# Editing a minibinder against inorganic diphosphatase

The target is inorganic diphosphatase from Plesiocystis pacifica.

Target sequence: MRVEVPRGSFVKRRPDGSVDFVSPLPSPFDYGSIEDTLAPDGDPMDALILGRQRLVVGARVEVEVWGRVDMLDAGVPDPKCVCTIRGGGPPGERDWRRVWAFFARYVRLKSALNWVRGAARPTRLLGVTRHPRR

Starting binder sequence: SIREKIKRELKRLYEEHREEIEKNPEVKARFEELLRILEEQKGPEHEKIYEQAFQAFLLALMRALLAKGKFKSPEEALKEAKKIYEKVFNN

Computed backbone of the complex, before any changes:
């Protein structure tokens, strides 16, 4: 996984430092993409990293996938993997509550922005799925 | 250009809402990042990023004004946001 947005940031930057995306809500999670994966939009799958250790932009870390956030953004599927750094252990109940709470708020704000720009198709959280522990 | 329309509307909004932009940390952060993007990423290929940054700023400002009692309801705040957005992007 490559880290693209450090926690507390609302901007995604390219390697050259330029802004690639501006989020309506700062993420409480380090955020990025899983290399060698494919999301519905043709880009690598988005991922958030749970845990205490802050990561730096451009870091490449090995992660374990523990679940998935499924949502719609103006009718377009926009799934996210829920991860920890390898060896960090499974997320706790507080972690799953934080994931759910953030994305519930995120989709409300994104829905308002989509309405403002004239995009009427649904923006909503479809669910947060936990994968079984191994 | 959309960049110049955003800069013009941003000046107007700053003059009208200086206190909220300067003193509310969320609004200030969005304002400053929008200014940085406008100055550092010039050209029509950046218009999507300008729009995203302007929308994020506008939402933060409307929420701050709503919290200060400047609107009767969240719906009224969103209608004002839509009016401002359309002034910049549809005119």
């Amino acid at each position: 996984m490559r880290v693209e947005v450090p926690r507390g940031s609302f901007v995604k930057r390219r390697p050259d430092g330029s802004v690639d995306f501006v989020s309506p809500l700062p993420s409480p999670f380090d955020y990025g993409s899983i290399e060698d994966t494919l999301a519905p939009d043709g880009d690598p799958m988005d991922a958030l990293i749970l845990g205490r250790q802050r990561l730096v932009v451009g870091a490449r870390v090995e992660v374990e996938v523990w679940g998935r956030v499924d949502m719609l953004d103006a009718g377009v599927p926009d799934p996210k993997c829920v991860c920890t750094i390898r060896g960090g252990g499974p997320p706790g109940e507080r972690d799953w509550r934080r994931v759910w709470a953030f994305f519930a708020r995120y989709v409300r704000l994104k829905s308002a922005l989509n309405w403002v720009r004239g995009a009427a198709r649904p923006t909503r959280l479809l669910g947060v799925t936990r994968h079984p522990r191994r | 250009s959309i960049r110049e329309k955003i800069k013009r509307e941003l000046k107007r909004l700053y003059e009208e809402h200086r206190e909220e932009i300067e003193k509310n940390p969320e609004v200030k952060a969005r304002f400053e990042e929008l200014l940085r993007i406008l100055e550092e990423q010039k050209g029509p290929e950046h218009e999507k990023i300008y729009e995203q940054a302007f929308q994020a700023f506008l939402l933060a400002l409307m929420r701050a004004l709503l919290a200060k009692g400047k609107f009767k309801s969240p719906e009224e705040a969103l209608k004002e946001a839509k009016k401002i957005y359309e002034k910049v992007f549809n005119n």

All structures and binding effects described here are predicted by computation, and none has been measured in a laboratory.

## Round 1: E33A

Problem: Glu33, in binder helix 2, rests against the target's Phe10 and Val11 and forms a salt bridge with its Arg13. What happens with alanine here?

Solution: Predicted affinity falls sharply, and the edit is dropped. The variant cannot be placed reliably on the target. Alanine probably gives up both the charge pairing and much of the packing.

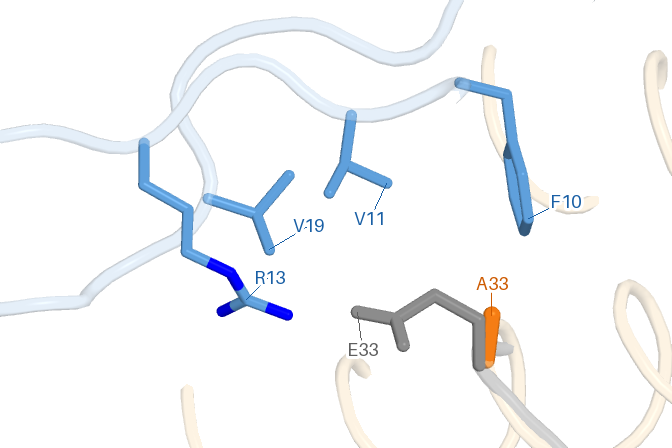
E33A laid onto the earlier design's pose, with the old side chain gray, the new one orange, and target Phe10, Val11, Arg13 and Val19 blue. The close-ups each come from a single predicted structure, whose polar contacts are dashed; the text follows the consensus of the predictions, so the two can differ.

## Round 2: R30Y

Problem: Binder Arg30, also in helix 2, touches target Phe10 and hydrogen-bonds to the target backbone at Ser23 and Pro24. How does tyrosine compare?

Solution: Predicted affinity rises, making this the best design so far. Tyr30 keeps the Phe10 contact and the Ser23 bond while packing against target Val22 and Pro24. Elsewhere, binder Ala29 meets target Phe10, binder Leu78 meets target Trp115, and binder Ile49 trades target Asp20 for Phe21. A ring with a polar tip seems to suit this mix of nonpolar side chains and exposed backbone.

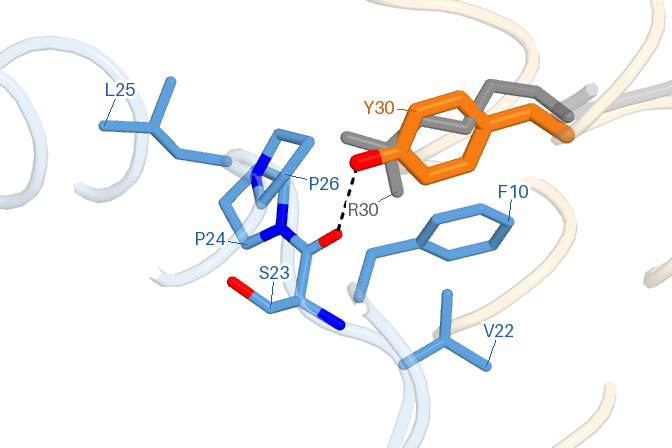
R30Y with target Phe10 and Val22 through Pro26.

## Round 3: Y30A

Problem: The binder's new Tyr30 contacts target Phe10, Val22, Ser23 and Pro24. What follows if it becomes alanine?

Solution: There is a large fall in predicted affinity, so tyrosine stays. No dependable bound arrangement emerges, and a methyl group is presumably too small to span this patch.

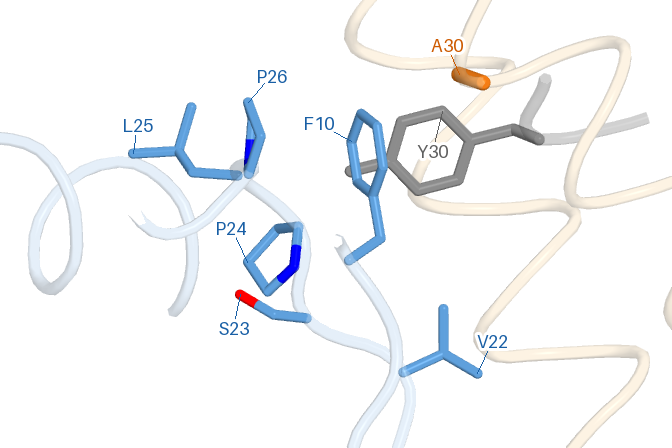
Y30A with target Phe10 and Val22 through Pro26.

## Round 4: K79I

Problem: Lys79, in binder helix 4, only grazes target Trp115. What does isoleucine do there?

Solution: Predicted affinity holds about level, and the edit is not kept. Isoleucine also just brushes Trp115, suggesting that this position contributes little.

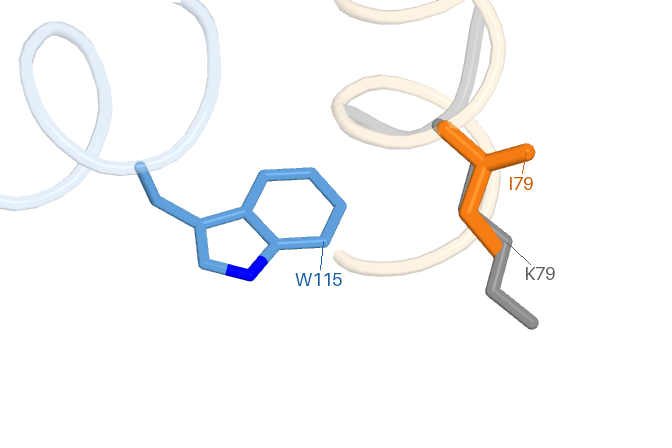
K79I with target Trp115.

## Round 5: Y30W

Problem: Binder Tyr30 lies against target Phe10, Val22 and Pro24 and bonds to the Ser23 backbone. How does tryptophan fare in its place?

Solution: Predicted affinity falls steeply, and Tyr30 is retained. Trp30 touches target Phe10, Pro24 and Pro26 but loses Val22 and the hydrogen bond, while binder Ile49 regains target Asp20. The larger ring probably cannot sit where it would both pack and bond.

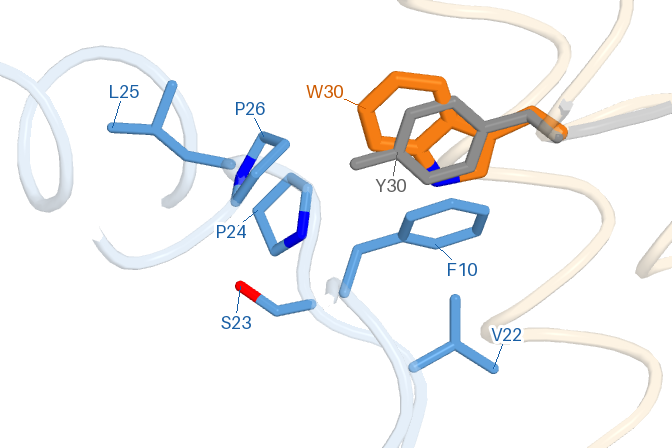
Y30W with target Phe10 and Val22 through Pro26.

## Round 6: Q41H

Problem: Gln41, in a binder loop, touches target Ser18 and Val19 and hydrogen-bonds to the Val19 backbone. What is the effect of histidine?

Solution: Predicted affinity falls, so Gln41 stays. Histidine makes the same contacts, although binder Tyr30 loses target Val22. The stiffer side chain may shift the binder, but the local contacts do not explain the result.

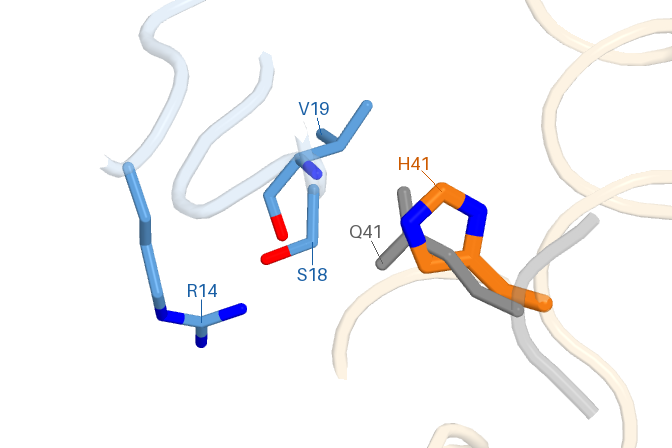
Q41H with target Arg14, Ser18 and Val19.

## Round 7: E33S and L78A

Problem: Binder Glu33 contacts target Phe10, Val11 and Arg13, while Leu78, in binder helix 4, lies against target Ala112 and Trp115. What if they become serine and alanine, respectively?

Solution: The pair brings a large fall in predicted affinity and is discarded. Ser33 keeps only Phe10 and Ala78 only Trp115, though binder Tyr30 adds target Pro26. The lost salt bridge and thinner packing are likely causes, but the two edits' shares cannot be separated.

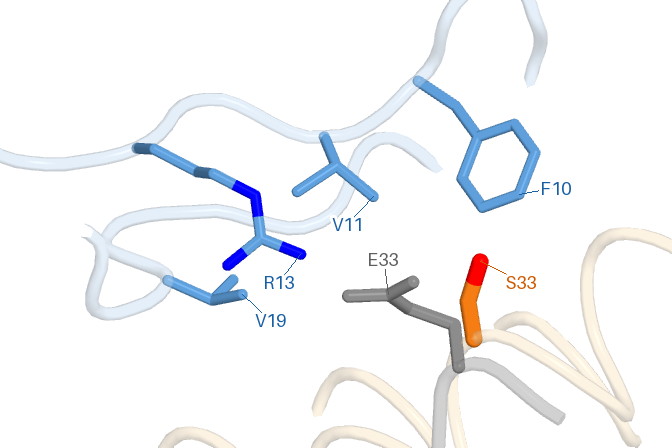
E33S with target Phe10, Val11, Arg13 and Val19.

## Round 8: Y85E

Problem: Tyr85, in binder helix 4, sits against target Val116 and Arg117. How does glutamate perform here?

Solution: Predicted affinity falls, and tyrosine remains. Glu85 touches Val116 but loses Arg117, forming no salt bridge despite the opposite charges. Binder Tyr30 picks up target Pro26. The arginine seems better served here by a broad ring to lie against.

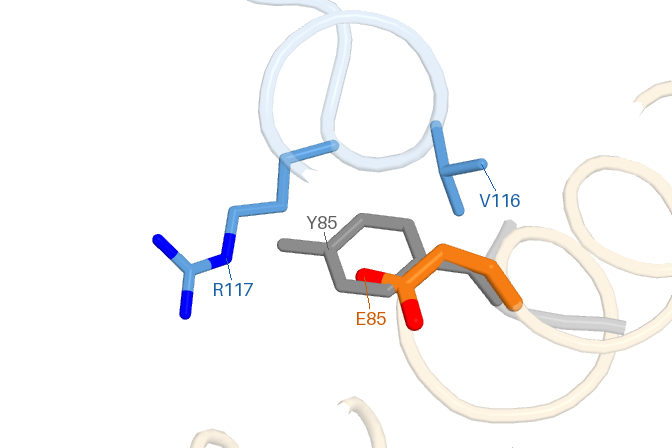
Y85E with target Val116 and Arg117.

## Round 9: L78I

Problem: Binder Leu78 contacts target Ala112 and Trp115. Does switching to its isomer, isoleucine, matter?

Solution: It does: predicted affinity falls, and leucine is kept. Ile78 touches the same two residues, so the contacts offer no explanation. Branching next to the backbone may fit this helical position less comfortably.

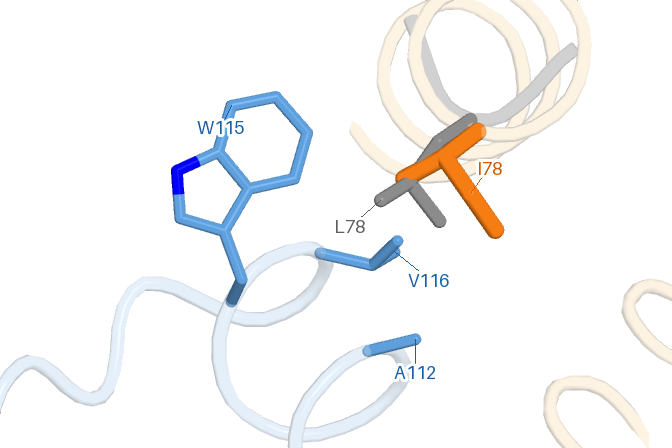
L78I with target Ala112, Trp115 and Val116.

## Round 10: I37Q

Problem: Ile37, in binder helix 2, leans on target Val19. What happens with glutamine?

Solution: Predicted affinity falls, and the edit is set aside. Gln37 still reaches Val19, but target Arg13 loses its salt bridge to binder Glu33 and is no longer close to binder Arg36. Binder Tyr30 exchanges target Val22 for Pro26, and binder Ile49 gains target Asp20. A polar amide probably matches valine poorly and unsettles its neighbours.

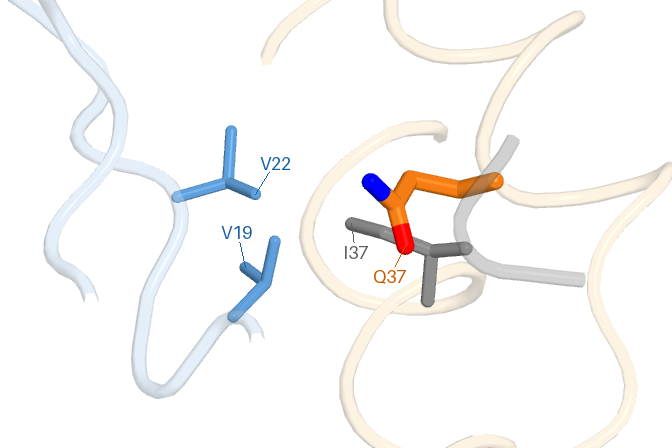
I37Q with target Val19 and Val22.

## Round 11: Y30M

Problem: Binder Tyr30 covers target Phe10, Val22 and Pro24 and bonds to the Ser23 backbone. What does methionine change?

Solution: Predicted affinity falls a long way, leaving tyrosine in place. Met30 holds only Phe10 and Pro24. Binder Gln41 also loses target Ser18, and binder Ile49 loses target Phe21. A flexible nonpolar chain apparently cannot replace the ring and its hydroxyl.

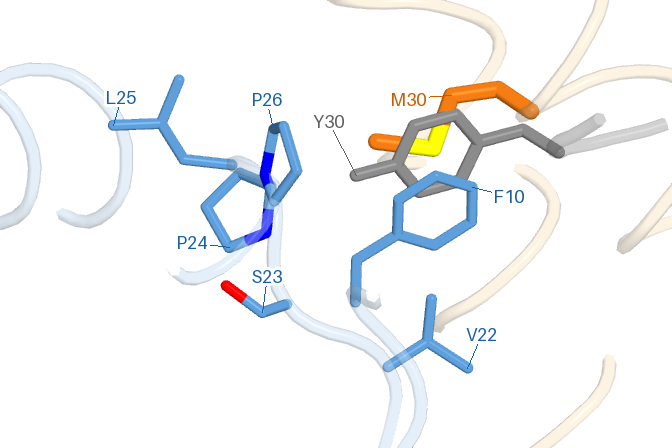
Y30M with target Phe10 and Val22 through Pro26.

## Round 12: E33K

Problem: Binder Glu33 touches target Phe10 and Val11 and pairs with target Arg13. What is the result of lysine here?

Solution: Predicted affinity falls sharply, so Glu33 stays. The variant has no trustworthy placement on the target. Lysine would put a positive charge beside Arg13, and together with the alanine and serine variants, this points to a need for the negative charge.

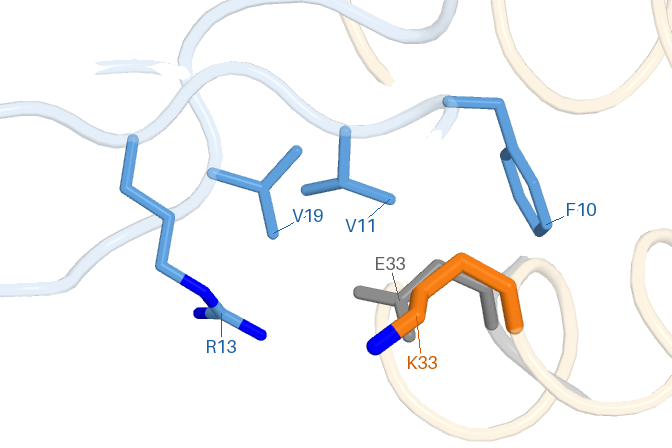
E33K with target Phe10, Val11, Arg13 and Val19.

## Round 13: A53W

Problem: Ala53, in binder helix 3, touches target Val22. How does the design respond to tryptophan?

Solution: The fall in predicted affinity is large, and alanine is retained. No reliable complex is modelled. There is probably too little room here for a bulky ring, which would hold the two surfaces apart.

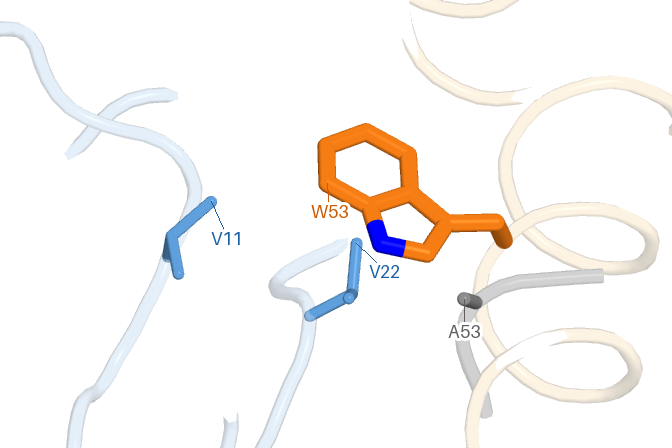
A53W with target Val11 and Val22.

## Round 14: E26I

Problem: Glu26, in binder helix 2, makes only glancing contact with target Pro26. What does isoleucine do?

Solution: Predicted affinity rises, and E26I joins R30Y in the best design so far. Ile26 has no persistent contact with the target, so direct packing does not account for the gain. Removing a charge beside a nonpolar patch may help.

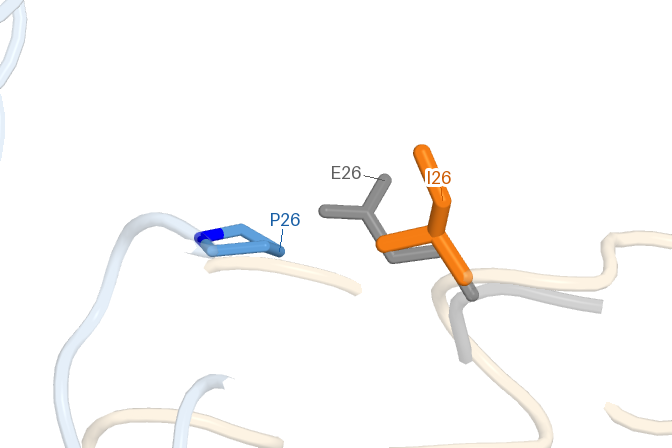
E26I with target Pro26.

## Round 15: I49H and Q55E

Problem: In binder helix 3, Ile49 touches target Val19 and Phe21, while Gln55 bonds to the backbone of target Leu113 and rests on target Arg117. What if they become histidine and glutamate, respectively?

Solution: Predicted affinity falls, and neither edit is kept. His49 retains Val19 and bonds to its backbone but loses Phe21. Glu55 retains Arg117 but loses the Leu113 bond, and binder Tyr30 shifts from target Val22 to Pro26. The losses seem to outweigh the new bond, though either edit could be responsible.

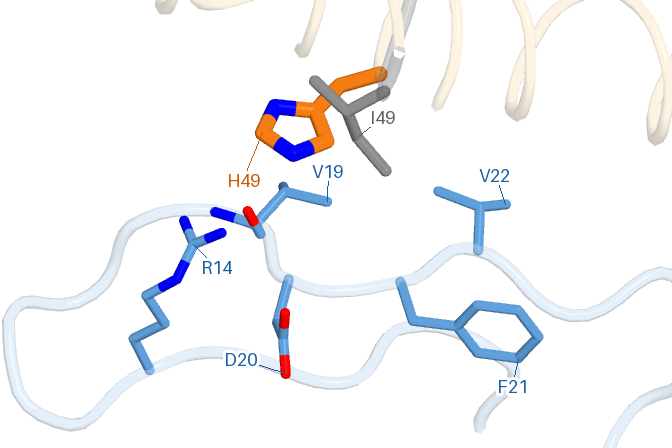
I49H with target Arg14 and Val19 through Val22.

## Round 16: Y30F

Problem: In the best design so far, binder Tyr30 packs against target Phe10, Val22 and Pro24 and bonds to the target backbone at Ser23, Pro24 and Leu25. How does phenylalanine compare?

Solution: Predicted affinity falls, so tyrosine stays. Phe30 keeps Phe10 and Pro24 but loses Val22 and the backbone bonds, and binder Gln52 also loses its hold on target Val22. Only the hydroxyl has been removed, which suggests that it anchors the ring to this target loop.

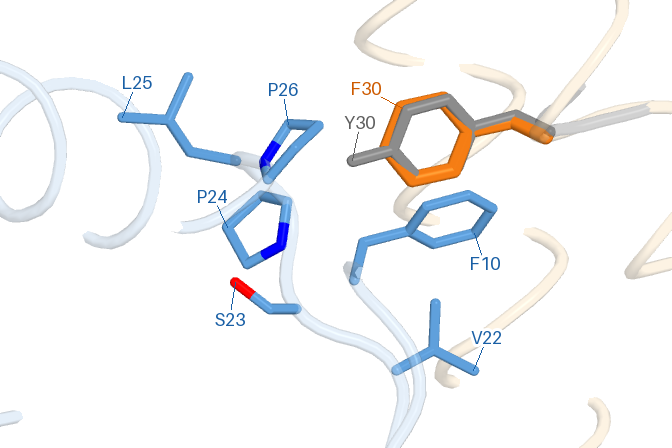
Y30F with target Phe10 and Val22 through Pro26.

## Round 17: Q52S and Q55L

Problem: Gln52, in binder helix 3, touches target Phe21 and Val22 and bonds to the Val22 backbone. Binder Gln55 bonds to the backbone of target Leu113 and touches target Arg117. What follows from serine at 52 and leucine at 55?

Solution: Predicted affinity rises, and both edits are carried forward. Ser52 keeps Phe21 and the backbone bond, while binder Ala53 takes up packing against Val22. Leu55 gives up the hydrogen bond but lies against target Leu113, Val116 and Arg117. Binder Ile49 loses target Phe21. Broader nonpolar contact with the target helix is a plausible reason, but neither edit is tested alone.

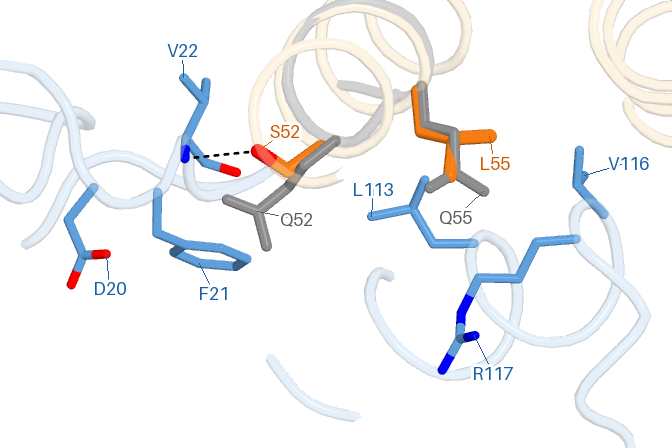
Q52S and Q55L with target Asp20, Phe21, Val22, Leu113, Val116 and Arg117.

## Round 18: I49V

Problem: Binder Ile49 now touches only target Val19. What is the effect of valine?

Solution: Predicted affinity rises, and I49V enters the best design so far. Val49 contacts both Val19 and Asp20 of the target, and binder Arg36 no longer sits near the like-charged target Arg13. The shorter side chain may let the surfaces settle together with less repulsion.

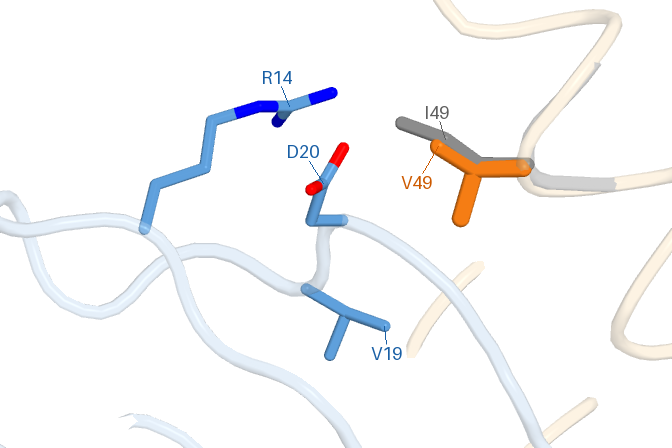
I49V with target Arg14, Val19 and Asp20.

## Round 19: K79L

Problem: Binder Lys79 lies at the edge of contact with target Trp115. What does leucine do here?

Solution: Predicted affinity is essentially unchanged, and lysine stays. Leu79 does pack against Trp115, but with isoleucine also making little difference, this position appears peripheral.

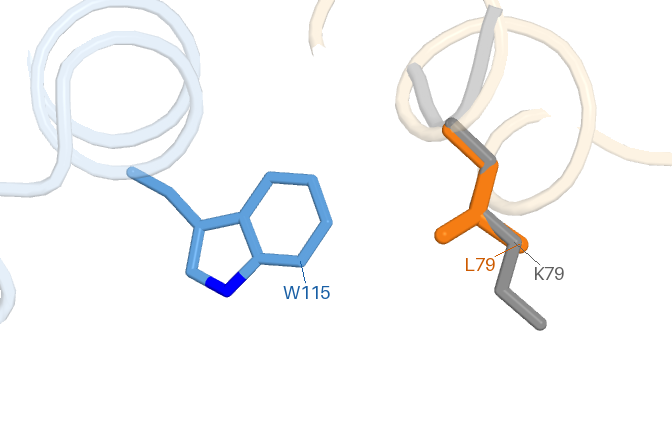
K79L with target Trp115.

## The final design

The best design overall comes from round 18 and carries E26I, R30Y, I49V, Q52S and Q55L. Its predicted affinity is far above that of the starting design, and its interface is modelled with confidence.

Final binder sequence: SIREKIKRELKRLYEEHREEIEKNPIVKAYFEELLRILEEQKGPEHEKVYESAFLAFLLALMRALLAKGKFKSPEEALKEAKKIYEKVFNN

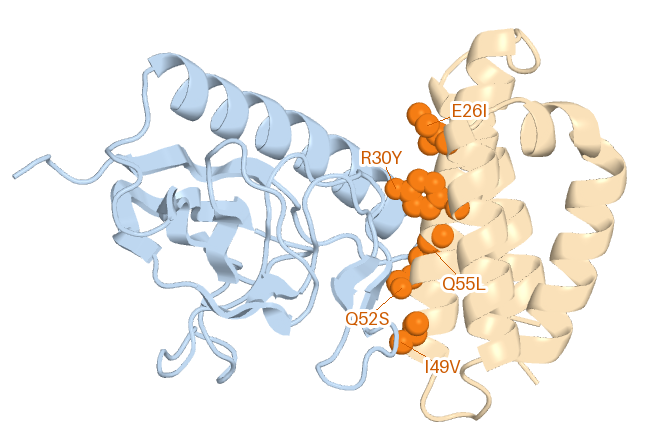
The whole final complex, with the target pale blue, the binder pale orange and the side chains that differ from the start as orange spheres.

## What this target wants from a binder

Around target Phe10, Arg13 and Val22 through Leu25, the predictions favor two binder anchors. Position 30 wants tyrosine, which combines ring packing with backbone hydrogen bonds and outperforms arginine, alanine, tryptophan, methionine and phenylalanine. Position 33 wants glutamate to pair with target Arg13. Nearby, isoleucine is preferred to glutamate at binder position 26, for unclear reasons.

Along target Ser18 through Val22, the predictions favor the binder's nonpolar Ile37 and compact Val49 and Ala53, with its Gln41 and Ser52 bonding to the target backbone. Against target Ala112 through Arg117, they favor packing by binder Leu55, Leu78 and Tyr85, though Ser52 and Leu55 are supported only as a pair.

On the binder, the predictions argue against removing or reversing the charge at 33, adding a bulky ring at 53, and using glutamine at 37, histidine at 41, isoleucine at 78 or glutamate at 85. A nonpolar side chain at 79 brings no clear predicted benefit.